# Mutations in a minibinder against a DUF1492 protein

The target was a DUF1492 domain-containing protein from Apilactobacillus.

Target sequence: MDNELIKRAEKIFLKYKEEHTKETSDQIALKAMSYSGMPSGSPKDNPEEAKITSHIEAYTFCEQVRESISKINNKKYRDVLTNKYIEEMPNTQMIADASEISRSTYFNIINPAMIAFAKICPVEM

Starting binder sequence: QSKKVIISAAILYLIYLAEKNYSEETARKLIRFLLRLYQKALKEPEITSYEDVVKFIREKAKEEIKDKELLEKLQKILDELEKKIKENFEKEKQ

Modelled complex:
Amino acid sequence: MDNELIKRAEKIFLKYKEEHTKETSDQIALKAMSYSGMPSGSPKDNPEEAKITSHIEAYTFCEQVRESISKINNKKYRDVLTNKYIEEMPNTQMIADASEISRSTYFNIINPAMIAFAKICPVEM
Amino acid sequence: QSKKVIISAAILYLIYLAEKNYSEETARKLIRFLLRLYQKALKEPEITSYEDVVKFIREKAKEEIKDKELLEKLQKILDELEKKIKENFEKEKQ
């Protein structure tokens, strides 16, 4: 049960990293604005239109992940997950420092935080 | 025009305006609302134009947003989107 929840959370955060690269494309938002700027209804498959829909679907997924973290009823859990998976801090000392906890506390709470996230996040994998 | 593309473009433009004009906290609240409406709008059979998307978002905002200040902020960026839609329509006539 707990191990399965941790694995689910790990899969969701792995996908978050992939989808977040799509979400951060400034050009897609500006093209939606300036594209004559709404899509013209060009006939067949328009690659620019596919990028627009892919962008918003990535945005939706990533926002569901971030919102799920925000619903966790423990500040230290929220901070650790945010610093580790949203801010992508590269090592445990940085994560612990940013979360205002010791490294020892980080190792004690990371798995409970992952479990809490997995119980809240509605995303299907 | 694909319905999915029209809805996506309108919502992305509103997300852009929210991030541009408002605080991070306010923009996040609006973005969460707008992204939930994306999926609802896909299911709405009457949406065939950008004007339909704006009308749909205004109706849902009045029904669902109880924070009057947040609602007013969303209405402002909806007004900006309407102006953009009108400007683009006039350019296409030329």
């Amino acid at each position: 049960m707990d191990n399965e929840l941790i694995k689910r959370a790990e899969k969701i955060f792995l996908k978050y990293k992939e989808e977040h690269t799509k979400e951060t494309s400034d050009q897609i938002a500006l093209k939606a604005m300036s594209y004559s700027g709404m899509p013209s209804g060009s006939p067949k498959d328009n690659p620019e239109e596919a990028k627009i829909t892919s962008h918003i679907e990535a945005y939706t997924f990533c926002e569901q992940v971030r919102e799920s973290i925000s619903k966790i009823n423990n500040k230290k859990y929220r901070d650790v997950l945010t610093n580790k998976y949203i801010e992508e801090m590269p090592n445990t000392q940085m994560i612990a420092d940013a979360s205002e906890i010791s490294r020892s506390t980080y190792f004690n709470i990371i798995n409970p935080a992952m479990i809490a996230f997995a119980k809240i996040c509605p995303v299907e994998m | 025009q694909s319905k999915k593309v029209i809805i996506s473009a309108a919502i992305l433009y509103l997300i852009y305006l929210a991030e541009k004009n408002y605080s991070e906290e306010t923009a996040r609240k609006l973005i969460r609302f707008l992204l939930r409406l994306y999926q609802k709008a896909l299911k709405e059979p009457e949406i065939t134009s950008y004007e339909d998307v704006v009308k749909f978002i205004r109706e849902k905002a009045k029904e669902e947003i109880k924070d009057k200040e947040l609602l007013e902020k969303l209405q402002k960026i909806l007004d900006e989107l309407e102006k953009k839609i009108k400007e683009n329509f006039e350019k296409e006539k030329q």

All structures and binding effects described here were computed, and none was measured.

## Trial 1: P45→E

The first mutation replaced P45, a binder loop residue with no lasting contact with the target. The variant ranked about level with the starting design, which remained the baseline. The glutamate made no steady contact either.

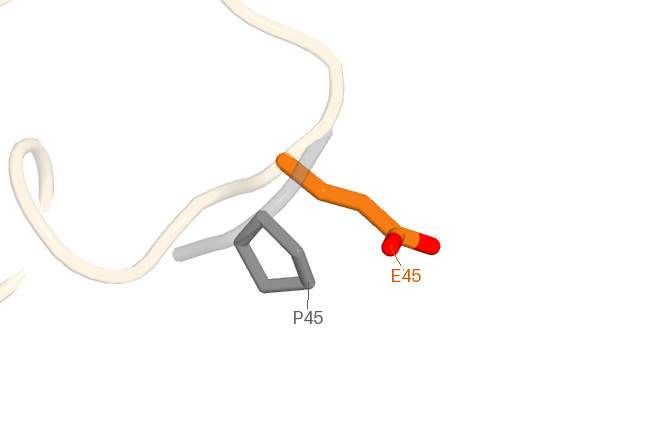
P45→E, with no target residue near enough to draw; close-ups show old side chains in gray, new ones in orange and target residues in blue. Here and below, any dashes link polar atoms that lie close in one sampled model; the description keeps to bonds found in a majority of the models.

## Trial 2: K4→Y, L35→I and R36→Y

In the binder's first helix, K4 touched target T53 and formed a salt bridge with E57. In the second, L35 lay against target I56, Y59, T60 and E63, while R36 had no regular partner.

The combination ranked worse and was dropped. Y4 only grazed target T53, I35 no longer reached target I56, and Y36 added no contact. Losing the salt bridge may have mattered, but the mutations were not tested separately.

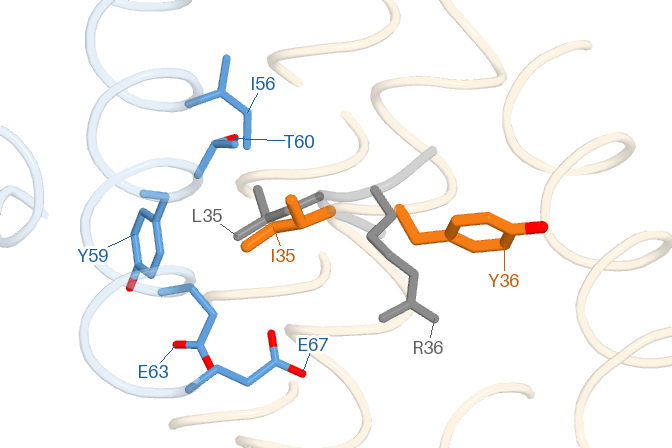
L35→I and R36→Y with target I56, Y59, T60, E63 and E67.

## Trial 3: Q1→Y, R32→K and K84→M

Binder Q1, at the chain's start, touched target G41. R32, in the second helix, formed a salt bridge with target E63, and K84, in the fourth, rested on target M33.

A predicted loss left the baseline unchanged. Y1 met target P39 and E49, and M84 stayed on M33. K32 still touched target E63 but lacked the salt bridge, a possible cost of its shorter reach.

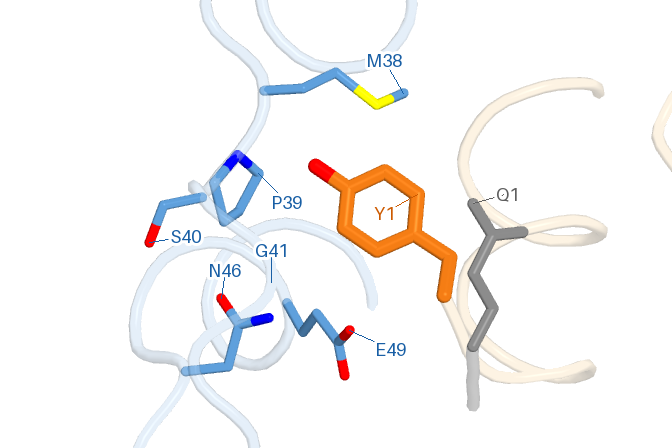
Q1→Y with target M38, P39, S40, G41, N46 and E49.

## Trial 4: L35→M

Binder L35, seated against target I56, Y59, T60 and E63, was now mutated alone. The variant ranked far worse and was discarded. It could not be placed reliably on the target. Methionine is also hydrophobic, so its greater length and flexibility may have suited this helical surface poorly.

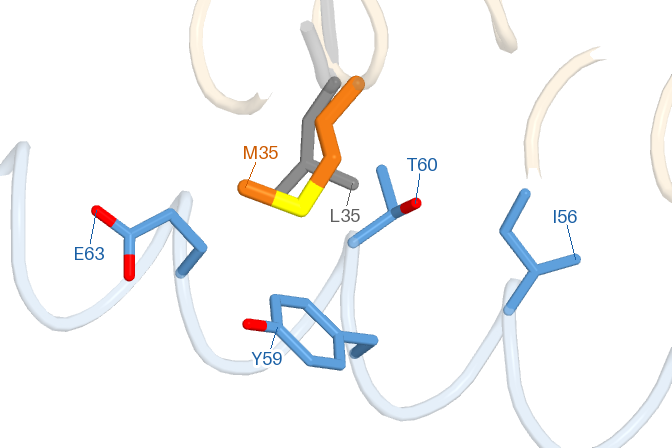
L35→M with target I56, Y59, T60 and E63.

## Trial 5: Y16→L, I31→S and I85→Y

Y16, in the binder's first helix, touched target L30, and I31, in the second, touched target Y59. I85, in the fourth, made no steady contact.

This set ranked worse and was not kept. Its binding position was uncertain. Smaller side chains at 16 and 31 could have removed useful nonpolar surface, or the tyrosine could have disturbed the binder's fold.

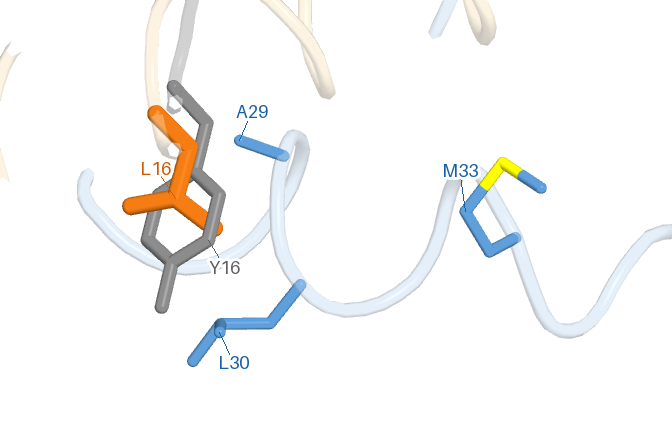
Y16→L with target A29, L30 and M33.

## Trial 6: I11→V, L35→T and Q39→K

Binder I11, in the first helix, lay on target I56, which binder L35 also touched along with target Y59, T60 and E63. Q39, in the second helix, had no consistent partner.

Together these gave a predicted gain and became the baseline. V11 retained target I56, T35 retained Y59 and T60, and K39 reached T60 and hydrogen-bonded to Q64. Binder A9, L12 and Y16 also picked up target A32, Y59 and A29, respectively, while binder I31 and Y50 lost target Y59 and P39. Smaller side chains may have let the helices settle differently, though no single mutation could be credited.

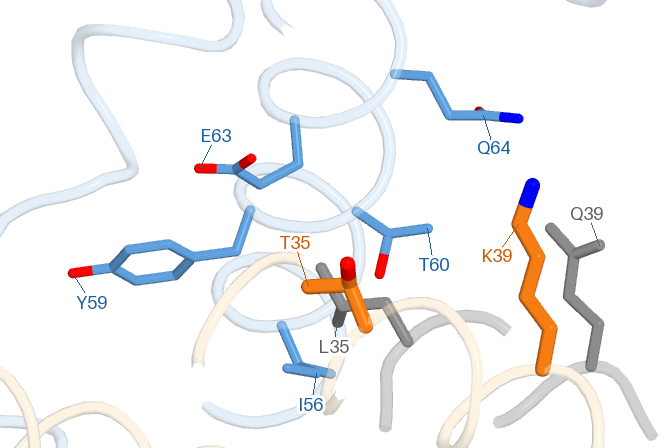
L35→T and Q39→K with target I56, Y59, T60, E63 and Q64.

## Trial 7: V5→T

In the new baseline, V5 of the binder's first helix touched target E49. Threonine ranked better and was carried forward. The contact was unchanged and so did not explain the gain. Plausibly, a similarly shaped side chain with a hydroxyl was a more suitable neighbour for a carboxylate.

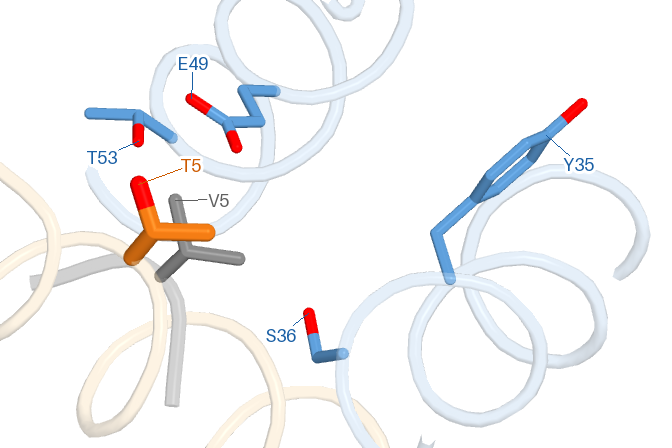
V5→T with target Y35, S36, E49 and T53.

## Trial 8: Y38→L

Y38, in the binder's second helix, lay against target I56 and E57 and hydrogen-bonded to the latter. Leucine brought a large predicted loss and was rejected. No dependable arrangement of the complex emerged. Tyrosine probably suited this mixed patch by offering both a broad ring and a polar tip, which leucine lacks.

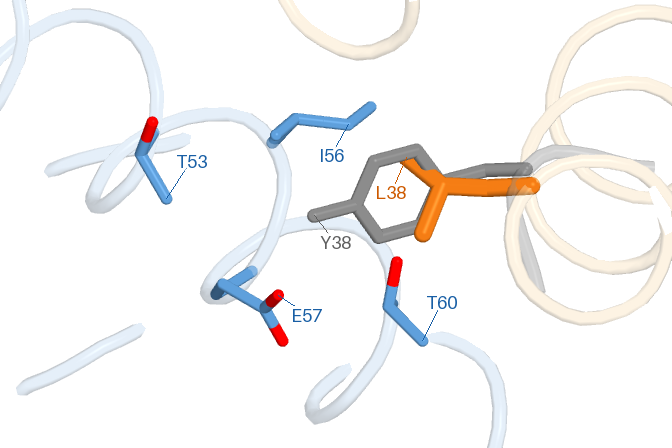
Y38→L, laid onto the earlier design's pose, with target T53, I56, E57 and T60.

## Trial 9: S8→A, Y50→L and N88→L

Binder S8, in the first helix, lightly brushed target I52, T53 and I56. Y50, in the third, touched target M33, S36 and G37, and N88, in the fourth, hydrogen-bonded to the backbone of target M33.

The variant ranked worse, so the baseline stood. A8 touched target I56, L50 kept only S36, and L88 met M33 and G37 but could not form the hydrogen bond. Binder Y38 also lost target E57. These losses may have outweighed new contacts from binder Q1 to target Y35 and M38.

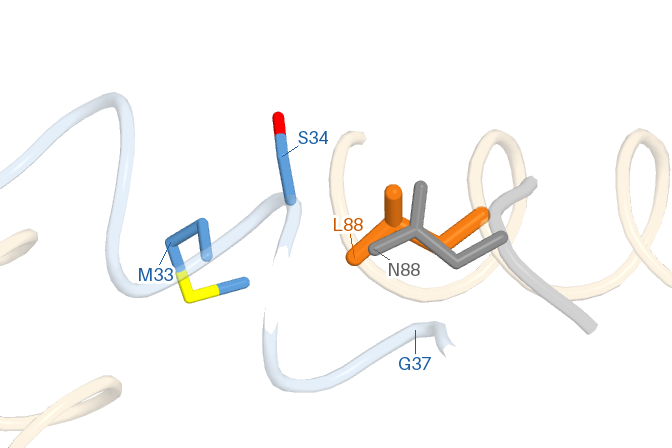
N88→L with target M33, S34 and G37.

## Trial 10: E19→K

E19, in the binder's first helix, hydrogen-bonded to target Y59. Reversing its charge ranked better, and this design became the baseline. K19 preserved that bond while adding a salt bridge to target D26 and a hydrogen bond to the backbone of target E23. A positive charge probably complemented this acidic patch. The gain came even though binder K39 lost its bond to target Q64.

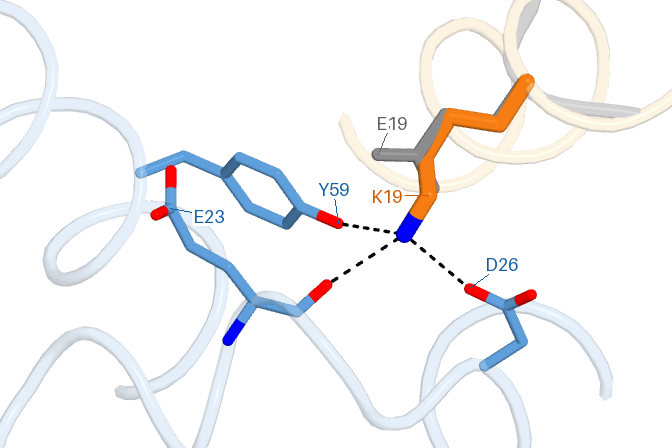
E19→K with target E23, D26 and Y59.

## Trial 11: K4→A, I15→L and K19→R

All three mutations fell in the binder's first helix. K4 touched target T53 and paired with E57, I15 lay on target Y59, and K19 bonded to target E23, D26 and Y59.

The result was a predicted loss, and none was retained. L15 kept target Y59, while R19 kept D26 and Y59 and moved its backbone bond to target T24. A4 had no steady contact. As in trial 2, the missing salt bridge to target E57 was a plausible but unisolated cause.

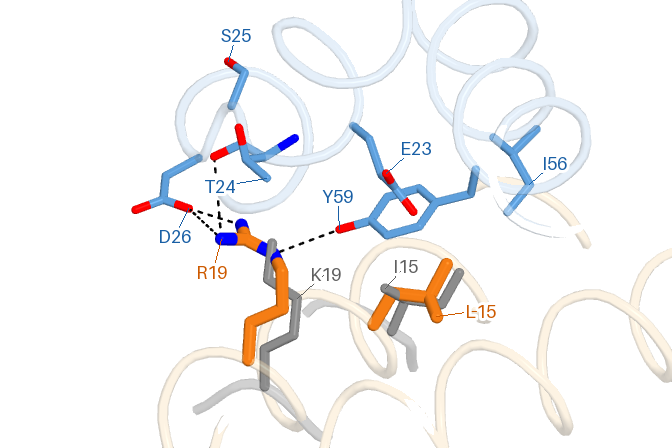
K19→R and I15→L with target E23, T24, S25, D26, I56 and Y59.

## Trial 12: Q1→P

The binder's terminal Q1 now only skimmed target E49. Proline left the ranking essentially unchanged and was not adopted. It made the same faint contact, and although binder S8 lost target I52, this appeared to cost little.

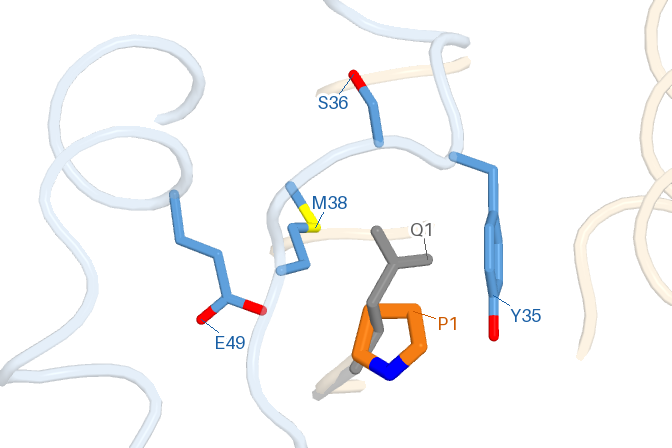
Q1→P with target Y35, S36, M38 and E49.

## Trial 13: E80→Q

E80, in the binder's fourth helix, had no persistent target contact. Removing its charge produced neither a clear predicted gain nor a loss, and the baseline was kept. Glutamine likewise found no partner.

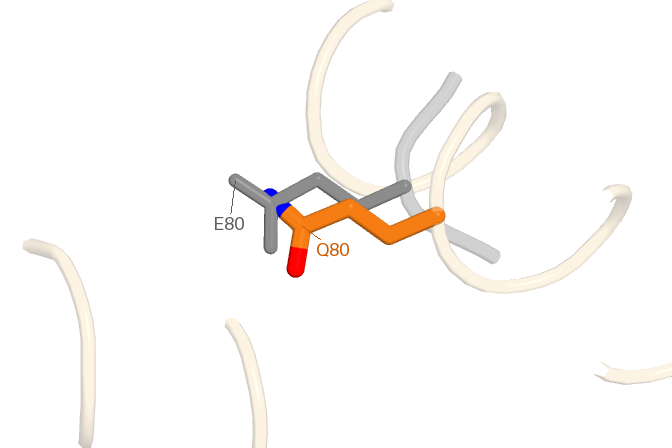
E80→Q, with no target residue near enough to draw.

## Trial 14: V11→I, Y16→F and R32→H

In the binder's first helix, V11 touched target I56, and Y16 covered target D26, A29 and L30. R32, in the second, made only slight contact with target E63.

This variant ranked far worse and was set aside. I11 and F16 kept the same partners, and H32 grazed target E63 and E67. Binder L12 exchanged target I28 for I56, and binder S8 gained target T53. These modest shifts did not account for so large a loss.

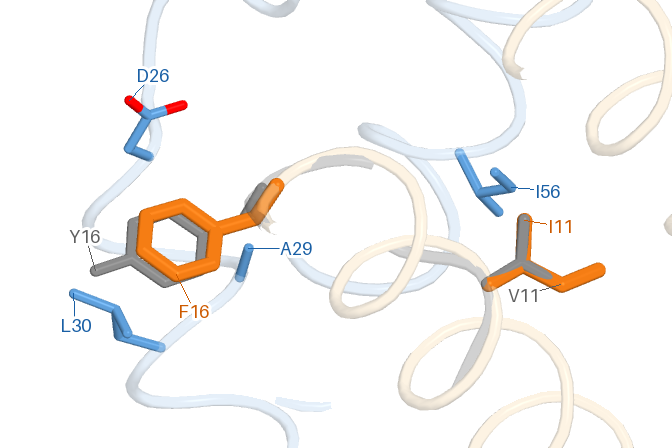
Y16→F and V11→I with target D26, A29, L30 and I56.

## Trial 15: Q1→P, S8→A and Y50→L

Binder Q1 was in marginal contact with target E49, S8 touched target I52 and I56, and Y50 touched target M33. The combination ranked about the same as the baseline and did not replace it.

P1 met target Y35 and S36, A8 kept I56, and L50 touched M33 and S36. New contacts from binder S2 and T5 may have offset losses at binder L12, Y38 and K84. Since S8→A and Y50→L were tolerated here, N88→L became the likelier liability in trial 9, although the backgrounds differed.

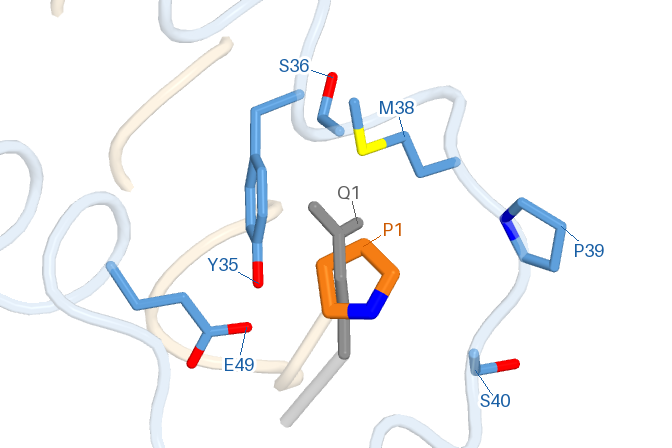
Q1→P with target Y35, S36, M38, P39, S40 and E49.

## Trial 16: L12→D

L12, in the binder's first helix, nestled among target I28, A29, I52, H55 and Y59. With aspartate the design ranked far worse, and the baseline was retained. The complex could not be modelled with confidence. Burying a carboxylate in this largely nonpolar pocket would probably strip it of water without adequate compensation.

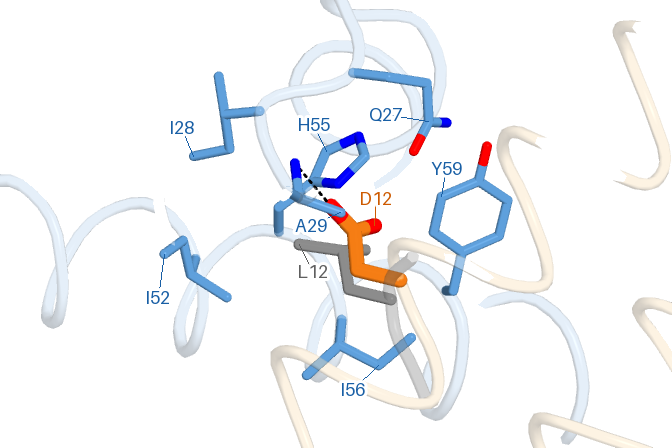
L12→D with target Q27, I28, A29, I52, H55, I56 and Y59.

## Trial 17: K91→A

K91, in the binder's fourth helix, made no sustained contact with the target. Alanine made no appreciable difference to the ranking and was not carried forward. It too stayed clear of the interface.

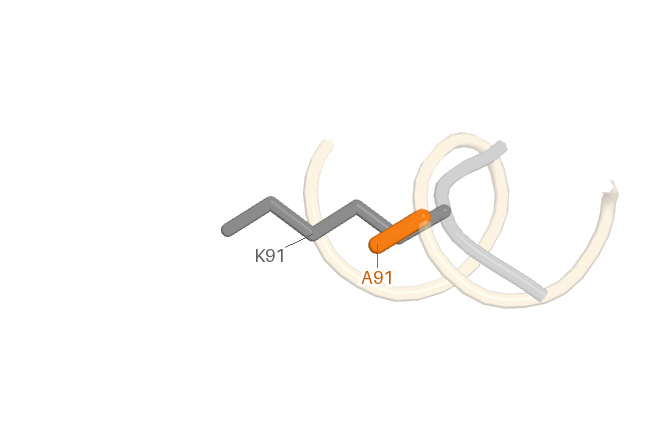
K91→A, with no target residue near enough to draw.

## The final design and the target's preferences

The best design was the baseline from trial 10, carrying V5→T, I11→V, E19→K, L35→T and Q39→K. It ranked far better than the start, and its interface was predicted with confidence.

Final binder sequence: QSKKTIISAAVLYLIYLAKKNYSEETARKLIRFLTRLYKKALKEPEITSYEDVVKFIREKAKEEIKDKELLEKLQKILDELEKKIKENFEKEKQ

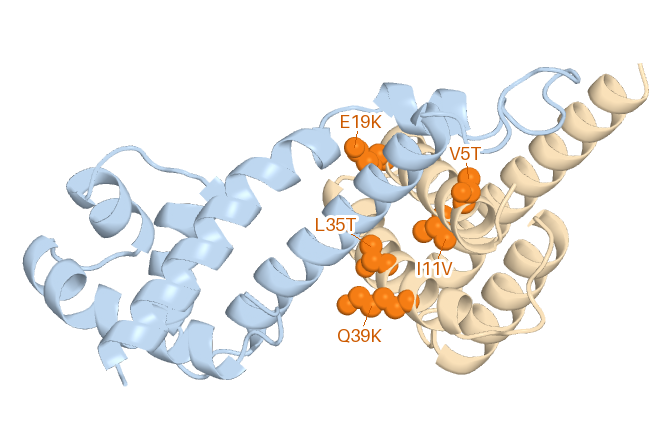
The final complex, with the target in pale blue, the binder in pale orange and side chains that differ from the start as orange spheres.

The predictions favored a nonpolar centre, with binder L12 in the target's pocket and V11, I15 and Y16 alongside, on target I56, Y59 and the A29–L30 patch. Tyrosine at binder position 38 suited target I56 and E57. Around this centre, they favored lysine at binder position 19 facing target D26, and threonine at position 5 beside target E49.

Evidence from combined mutations was less direct. It supported keeping binder K4 opposite target E57 and N88 at the backbone of target M33, and adopting V11, T35 and K39 as a group. The clearest changes to avoid were aspartate at binder position 12, methionine at 35, leucine at 38, and the combination of V11→I, Y16→F and R32→H. The single mutations at binder positions 1, 45, 80 and 91, with little or no target contact, offered no predicted gain.